User: The target is a single-stranded DNA-binding protein from Mobilicoccus.

Target sequence: MNETYVTLRGNATEDPRIRTTGKGEAMITLRVASTRFRYDQEQHSYAEGPTNFVTVVAYRNLARHVATSVRKGDAVIVYGELQVDQWERDGRKGTSVEIKATTMGHDLHRGVSSFTRASQFEARRPPAPSVPAGSQVVDPARAETDEYVVAGA

Starting minibinder: MKSKKEKEFKKFFRKAARYYLNYAYDLYKKTGNREYLQYAQFWFFEFLSKVLKSKKYRKKFGLNFKSEKDFEKYQEKYEKKFEKFMKKYLKKKQ

Backbone model:
């Protein structure tokens, strides 16, 4: 197992972007800016050093919870697998730095947050709506059958 | 006829989107928890993905995908339509 795991502290530069993978899994991307402060010996004070911009990727339940919890500007701490890809398009070269998040949350050193248990959302999941032409009762208390859903329970 | 089946799919899409948003908004009103509005987006996206993968629904709405990339572009198109629909829905509730 040769994965590189890192911890990143920074601020979300935008709201999470919500996507679905080809397999139907929830996915988000989140852009995080992490700025180091470096001691400036000439001024005997700390000044802003370089900023790292890292794309954080999360899947499934983590994706849902991040998209629900994190907004642009929020201070976050991210733990996950570092992924660095080099790419070339039309003669241009670039490096993409990503973290595949194992977990993340608000950085409580920098603020406060509230918490809702994930089970509360799953217990409230509505039944799927029916096909048009009145083939199903859409009653959350009674609706269970979903003939138009093919994949994945 | 493609345009007829596409119009039917758009109607189906709007009904499903409104169902999930109405459900989530009622939960938000009852609990005070705005997080249900965001979670409804994921409930709808999972539903949409299942519909687009269903052979029955593909036949019903005339949905044919040449590749996985074509499928993903179509799915993303409707995910973006939902986001716009949700923004309009929430604006009317203010």
């Amino acid at each position: 197992m040769n994965e590189t795991y890192v911890t990143l502290r920074g601020n979300a530069t935008e709201d999470p972007r919500i996507r679905t993978t080809g397999k139907g899994e929830a996915m988000i991307t989140l852009r995080v800016a992490s700025t180091r402060f470096r001691y400036d010996q000439e001024q005997h004070s700390y000044a802003e050093g370089p900023t790292n911009f890292v794309t954080v990727v999360a899947y499934r339940n983590l994706a849902r919870h991040v998209a629900t919890s994190v907004r642009k500007g929020d201070a976050v701490i991210v733990y996950g697998e570092l992924q660095v890809d080099q790419w070339e398009r039309d003669g241009r070269k670039g490096t993409s730095v990503e973290i595949k998040a194992t977990t993340m949350g608000h950085d409580l050193h920098r603020g406060v947050s509230s918490f809702t248990r994930a089970s509360q959302f799953e217990a409230r999941r509505p039944p799927a709506p029916s096909v048009p032409a009145g083939s199903q009762v859409v009653d959350p208390a009674r609706a269970e059958t979903d003939e138009y859903v093919v994949a994945g329970a | 006829m493609k345009s007829k089946k596409e119009k039917e799919f758009k109607k189906f899409f709007r009904k499903a989107a409104r169902y999930y948003l109405n459900y989530a908004y009622d939960l938000y009103k009852k609990t005070g928890n705005r997080e249900y509005l965001q979670y409804a987006q994921f409930w709808f996206f999972e539903f949409l993905s299942k519909v687009l993968k269903s052979k029955k629904y593909r036949k019903k709405f005339g949905l044919n995908f040449k590749s996985e990339k074509d499928f993903e572009k179509y799915q993303e198109k409707y995910e973006k339509k939902f986001e716009k629909f949700m923004k309009k829905y929430l604006k009317k509730k203010q």

Advisor: All structures and binding effects here are computed predictions, not measurements.

User: Is Trp43Glu with Glu46Pro in the binder likely to be harmful to binding?

Advisor: Yes, likely harmful. In the binder's second helix, Trp43 rests on the target's Arg124, Arg125 and Pro126, while Glu46 forms salt bridges with its Arg64 and Arg125. The mutant has no reliable placement. Losing the ring or the salt bridges could explain that, as could proline disrupting the helix. The starting design remains the baseline.

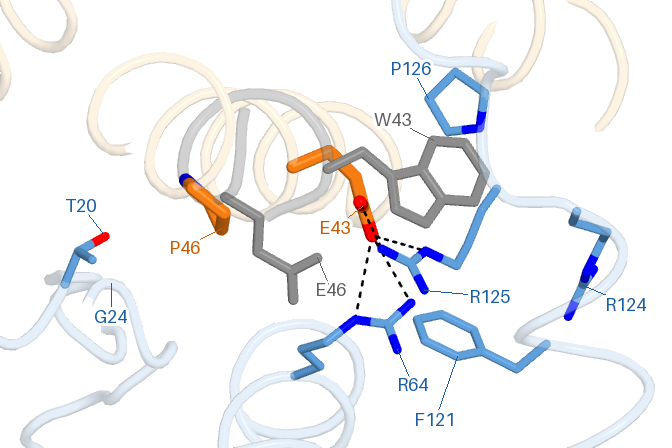
Trp43Glu and Glu46Pro near the target's Arg64 and Arg124 to Pro126, with old side chains gray, new ones orange and target residues blue. Dashes in these pictures mark polar contacts in a single prediction; some don't hold up in repeat predictions, and the text doesn't count them.

User: Rate Gln38Asp with Phe42Ile: helps, hurts, or neutral?

Advisor: Neutral, as predicted, so the baseline stays. Phe42 covers the target's Ile18, Ala26, Ala63, Arg64 and Ala67, whereas the smaller isoleucine reaches only Ile18 and Arg64. Asp38 gives up the target's Ala67 but pairs with its Arg71, which may offset the lost packing.

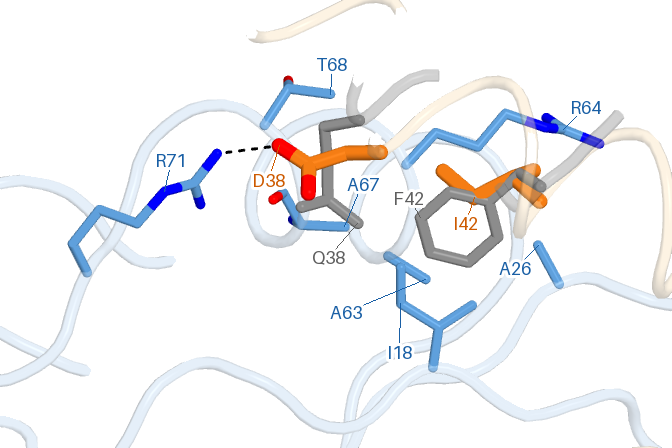
Gln38Asp and Phe42Ile beside the target's Ile18, Arg64, Thr68 and Arg71.

User: Does Phe42Glu with Phe45Trp hurt binding?

Advisor: Yes, it is predicted to hurt badly, leaving no credible complex. Both phenylalanines lie against Ile18 on a target strand. Adding charge and bulk together may overwhelm that patch, though neither mutation can be blamed individually.

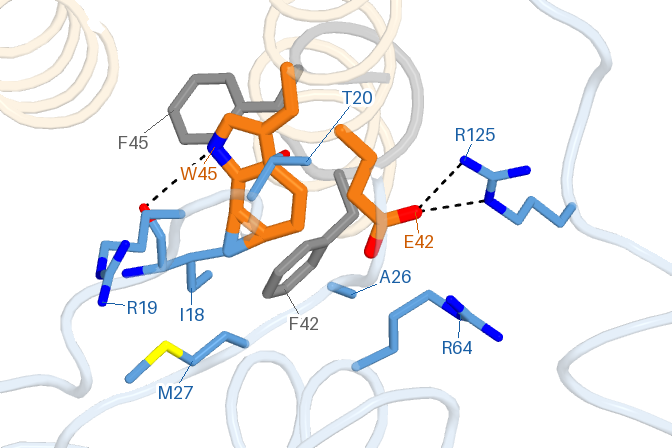
Phe42Glu and Phe45Trp near the target's Ile18, Ala26 and Arg64.

User: Will the target be bound less tightly after Tyr20Arg and Tyr36Met?

Advisor: Yes, far less tightly in the prediction, and the binder's position becomes uncertain. Tyr20, in its first helix, lies on the target's Pro126 and Pro129, and Tyr36 meets the target's Phe121 and Arg124. Flexible side chains probably replace those flat surfaces poorly.

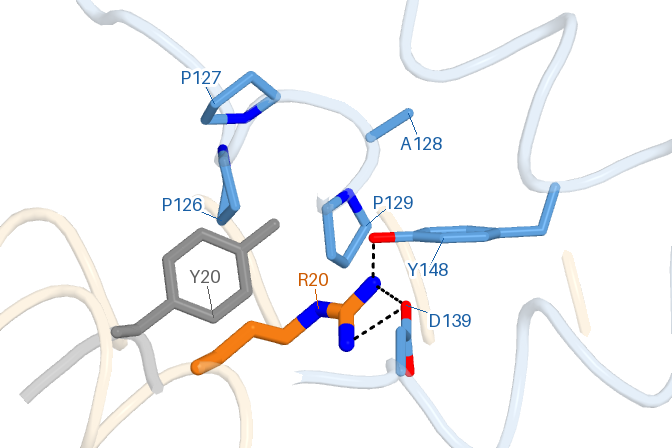
Tyr20Arg beside the target's Pro126 to Pro129.

User: Is Lys30Glu with Ser49Tyr likely to be harmful?

Advisor: No, likely beneficial. Lys30 has no lasting contact, but Glu30 forms a salt bridge with the target's Arg124. Ser49 only grazes the target, whereas Tyr49 reaches across its loop at Lys23 and Gly24. These gains apparently outweigh the hydrogen bonds to target backbone lost as the binder shifts. This mutant becomes the baseline.

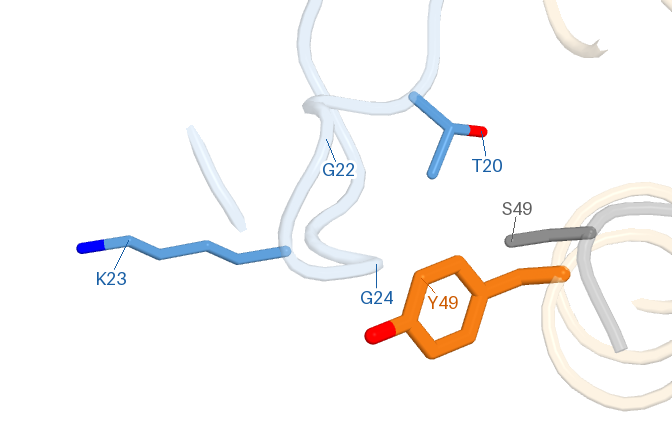
Ser49Tyr at the target's Thr20, Gly22, Lys23 and Gly24.

User: How would you rate Phe42Glu with Tyr49His?

Advisor: Neutral in the model, so it is not kept. Glu42 loses the target's Ala26 and Ala67 but still lies along Ile18 and Arg64. His49 trades the target's Lys23 for Thr20, and the binder repositions. Glutamate at 42 is therefore tolerable in this setting, despite the earlier result alongside Phe45Trp.

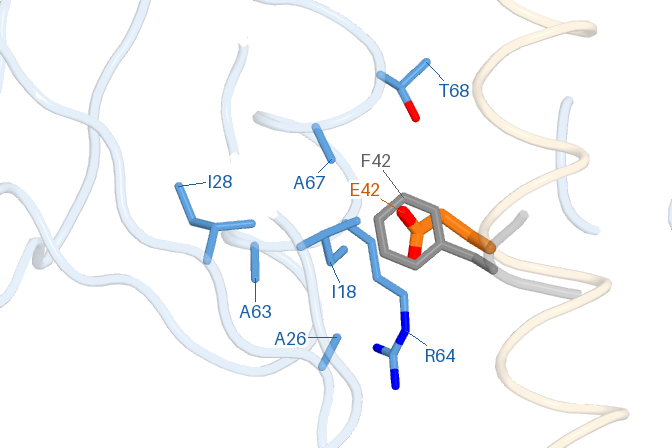
Phe42Glu among the target's Ile18, Ala26, Arg64 and Ala67.

User: Do Phe12Met and Tyr20Ile hurt binding?

Advisor: Yes, they are expected to hurt. Met12 reaches the target's Val131 and Pro132, where Phe12 has no stable contact, but Ile20 holds only Pro129 and lets go of Pro126. The binder shifts, and its Glu35 and Tyr39 lose hydrogen bonds. Isoleucine may be too short to span the prolines.

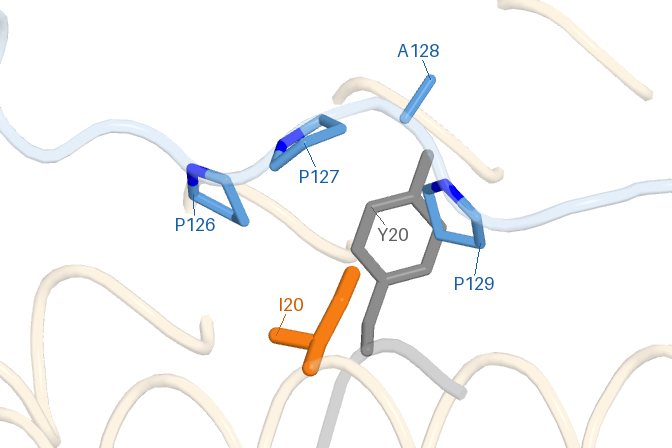
Tyr20Ile against the target's Pro126 to Pro129.

User: Will the target be held less tightly after Leu27Phe and Glu46Arg?

Advisor: Yes, much less tightly by prediction, with no dependable binding arrangement. Leu27 normally leans on the target's Arg124. The likelier culprit is Arg46, which would put positive charge where glutamate pairs with the target's Arg64 and Arg125.

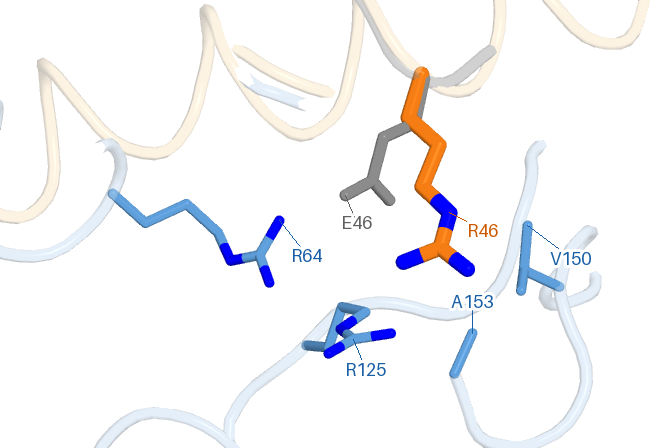
Glu46Arg near the target's Arg64 and Arg125.

User: Is Glu46Leu with Lys50Phe likely to be harmful?

Advisor: Yes, likely very harmful, and the model cannot place this mutant with confidence. Lys50 has no regular partner to lose, but leucine cannot maintain Glu46's salt bridges. This suggests the target's arginines need an opposite charge, although the bulk of Phe50 could also contribute.

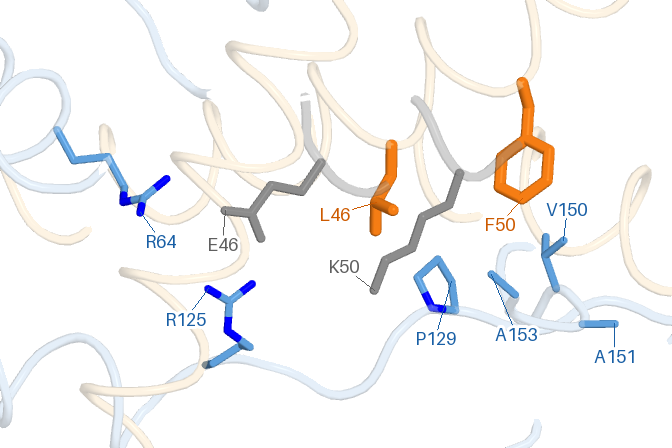
Glu46Leu and Lys50Phe laid onto the baseline's pose, near the target's Arg64, Arg125 and Pro129.

User: Rate Tyr23Phe with Gln38Ala: helps, hurts, or neutral?

Advisor: Hurts, and the predicted loss is large. Phe23 still touches the target's Pro126 but lacks the hydroxyl that bonds to its Arg124 backbone. Ala38 keeps the target's Thr68 and loses Ala67, and the binder's Glu35 and Tyr39 also lose hydrogen bonds. Since aspartate at 38 also loses Ala67 with no overall cost, the hydroxyl is the stronger suspect.

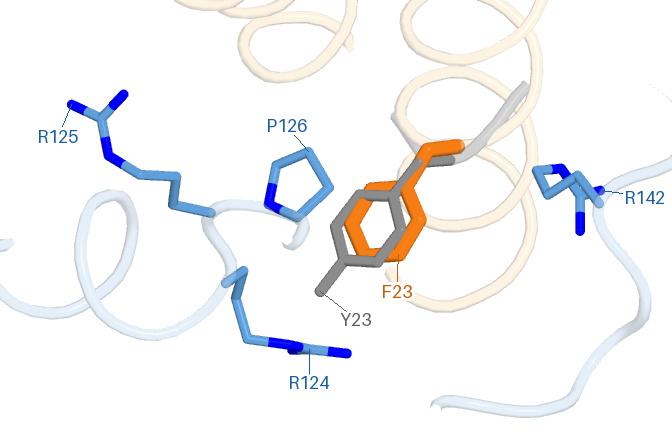
Tyr23Phe beside the target's Arg124, Arg125 and Pro126.

User: Does Tyr19Leu with Tyr20Trp hurt binding?

Advisor: Yes, the prediction is weaker binding. Trp20 preserves tyrosine's contacts with the target's Pro126 and Pro129. Leu19, however, loses Pro126 and the hydrogen bond to the target's Pro127 backbone. That may be the main cost, though the whole binder also moves.

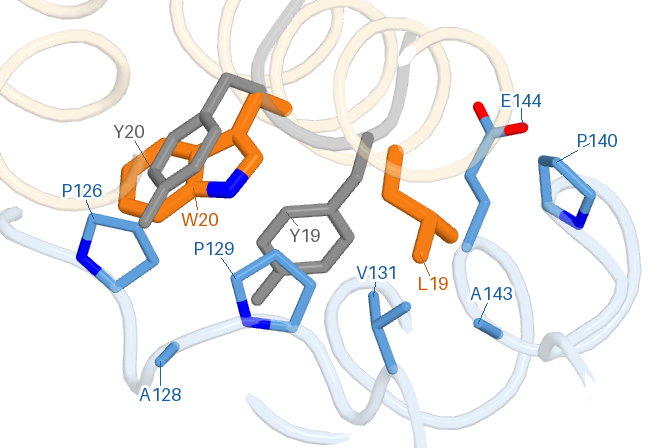
Tyr19Leu and Tyr20Trp near the target's Pro126, Ala128 and Pro129.

User: Will the target be bound less tightly after Gln38Tyr and Lys50Gly?

Advisor: No, more tightly according to the model, and this becomes the baseline. Tyr38 keeps the target's Thr68 and exchanges Ala67 for Arg71, whose flat charged group suits an aromatic ring. Gly50 hardly meets the target, but removes a positive charge near an arginine-rich surface. The binder's Tyr39 also switches its hydrogen bond from the target's His65 to Glu122. Either mutation could be responsible.

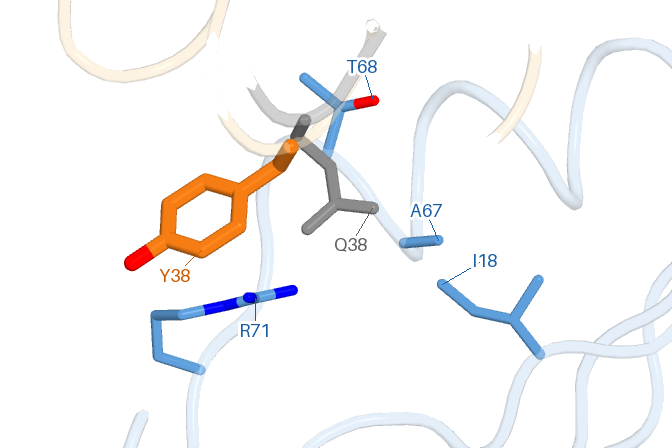
Gln38Tyr beside the target's Ala67, Thr68 and Arg71.

User: Is Phe42Gln with Lys53Glu likely to be harmful?

Advisor: Yes, likely harmful. Gln42 retains only the target's Arg64, and Glu53 loses lysine's faint contact with its Gly22. The tolerated isoleucine and glutamate at 42 both keep the target's Ile18, so losing it may matter, although Glu53 could share the blame.

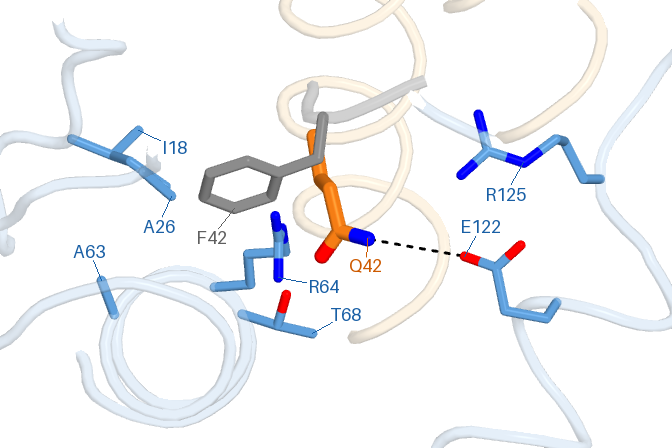
Phe42Gln near the target's Ile18, Ala26 and Arg64.

User: Does Ala40Met with Val51Ile help, hurt or do neither?

Advisor: It is predicted to help, and both mutations join the baseline. Neither side chain at 40 holds a target contact, and position 51 merely goes from brushing the target's Val137 to brushing its Tyr148. Elsewhere, the binder's Phe45 and Lys80 settle against the target's Arg19. The contacts do not clearly explain the gain.

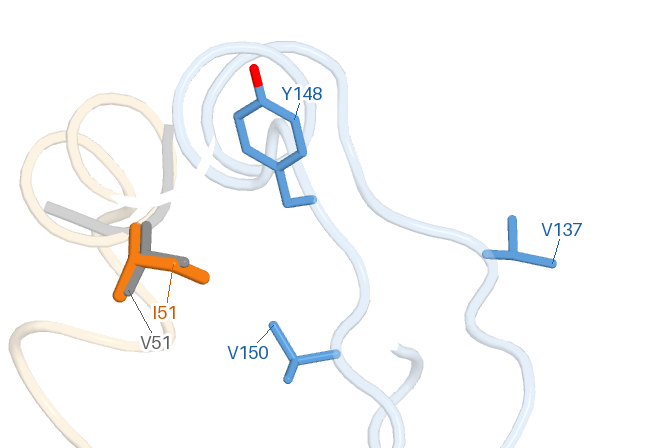
Val51Ile near the target's Val137, Tyr148 and Val150.

User: Do Gln75Leu and Lys80Asp hurt binding?

Advisor: No, they help in the prediction, making this the baseline. In the binder's fourth helix, Lys80 sits close to the target's like-charged Arg19, and Asp80 turns that repulsion into a salt bridge. Leu75 stays on the target's Thr20 but forfeits a hydrogen bond to its Thr21 backbone. The binder's Tyr49 also gains hydrogen bonds to the target's Gly22 and Gly24 backbone. The charge reversal is a plausible driver.

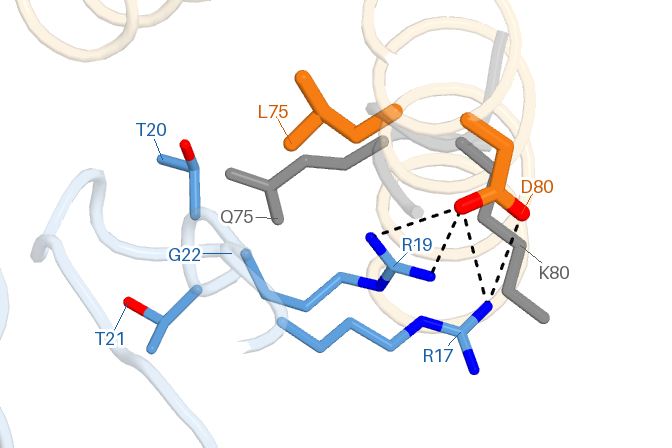
Gln75Leu and Lys80Asp beside the target's Arg19, Thr20 and Thr21.

User: Will the target be bound less tightly after Trp43Glu and Phe45Asn?

Advisor: Yes, far less tightly, as modeled. Glu43 gains a salt bridge with the target's Arg125 but loses tryptophan's contact with Arg124, while Asn45 only skims the Ile18 that phenylalanine covers. An extra charge pair seems a poor exchange for these broad rings.

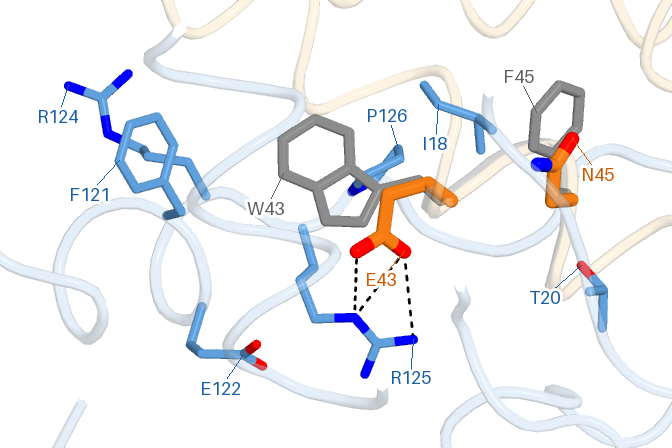
Trp43Glu and Phe45Asn near the target's Ile18 and Arg124 to Pro126.

User: Is Phe12Ile with Tyr49Trp likely to be harmful?

Advisor: No, likely neutral, so the baseline stands. Phe12 now rests on the target's Val131 and Pro132, and isoleucine does the same. Trp49 covers the target's Thr20, Lys23 and Gly24 as tyrosine does, keeping the backbone hydrogen bond to Gly22 but not to Gly24. Either ring appears to suit this loop.

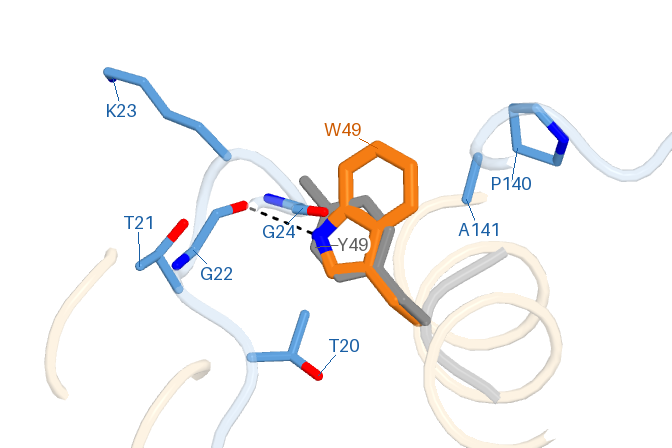
Tyr49Trp against the target's Thr20 to Gly24.

User: Rate Leu27Met with Glu83Asp: helps, hurts, or neutral?

Advisor: Neutral is the prediction, and neither is kept. Methionine lies against the target's Arg124 just as leucine does. Asp83 loses only a marginal contact with the target's Arg17 to Arg19, which probably contributes little.

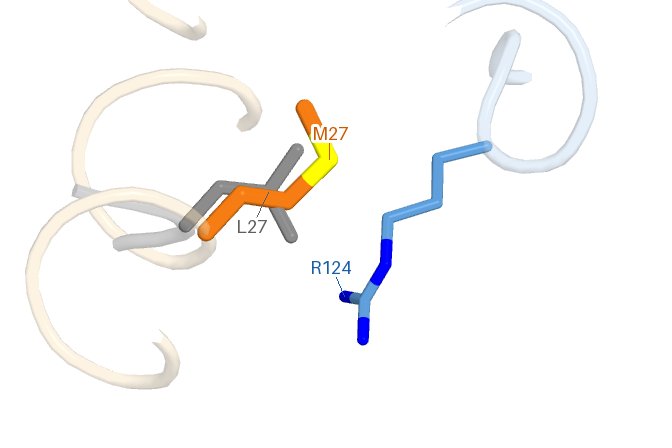
Leu27Met beside the target's Arg124.

User: Which design comes out best, and what does this target want?

Advisor: The best carries Lys30Glu, Gln38Tyr, Ala40Met, Ser49Tyr, Lys50Gly, Val51Ile, Gln75Leu and Lys80Asp. It is predicted to bind far better than the start, with a confidently modeled interface.

Final sequence: MKSKKEKEFKKFFRKAARYYLNYAYDLYKETGNREYLYYMQFWFFEFLYGILKSKKYRKKFGLNFKSEKDFEKYLEKYEDKFEKFMKKYLKKKQ

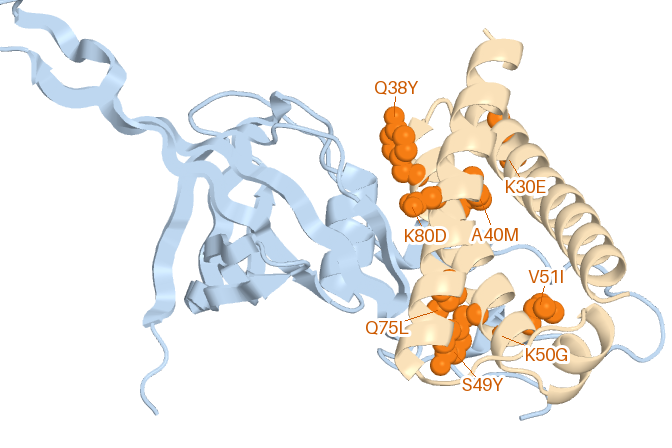
The final complex, with the target pale blue, the binder pale orange and side chains that differ from the start as orange spheres.

The predictions favor aromatic rings along the target's Phe121 to Pro129, supplied by the binder's Tyr19, Tyr20, Tyr23, Tyr36 and Trp43, with hydroxyls at 19 and 23 to bond to target backbone. They also favor acidic partners for the target's arginines: Glu46 for Arg64 and Arg125, Glu30 for Arg124, and Asp80 for Arg19.

The binder's Phe42 and Phe45 cover the target's Ile18, with 42 accepting some substitutes that keep this contact. Tyrosine at 38 suits the target's Thr68 and Arg71, and a large ring at 49 suits its loop around Gly22. Binder positions 12 and 27 tolerate other hydrophobic side chains.

Because the mutations come in pairs, individual roles remain inferences. Still, the predictions argue against replacing Glu46, facing the target's arginines with positive charge, removing the backbone-bonding hydroxyls, or trading the rings at 20, 43 and 45 for non-aromatic side chains.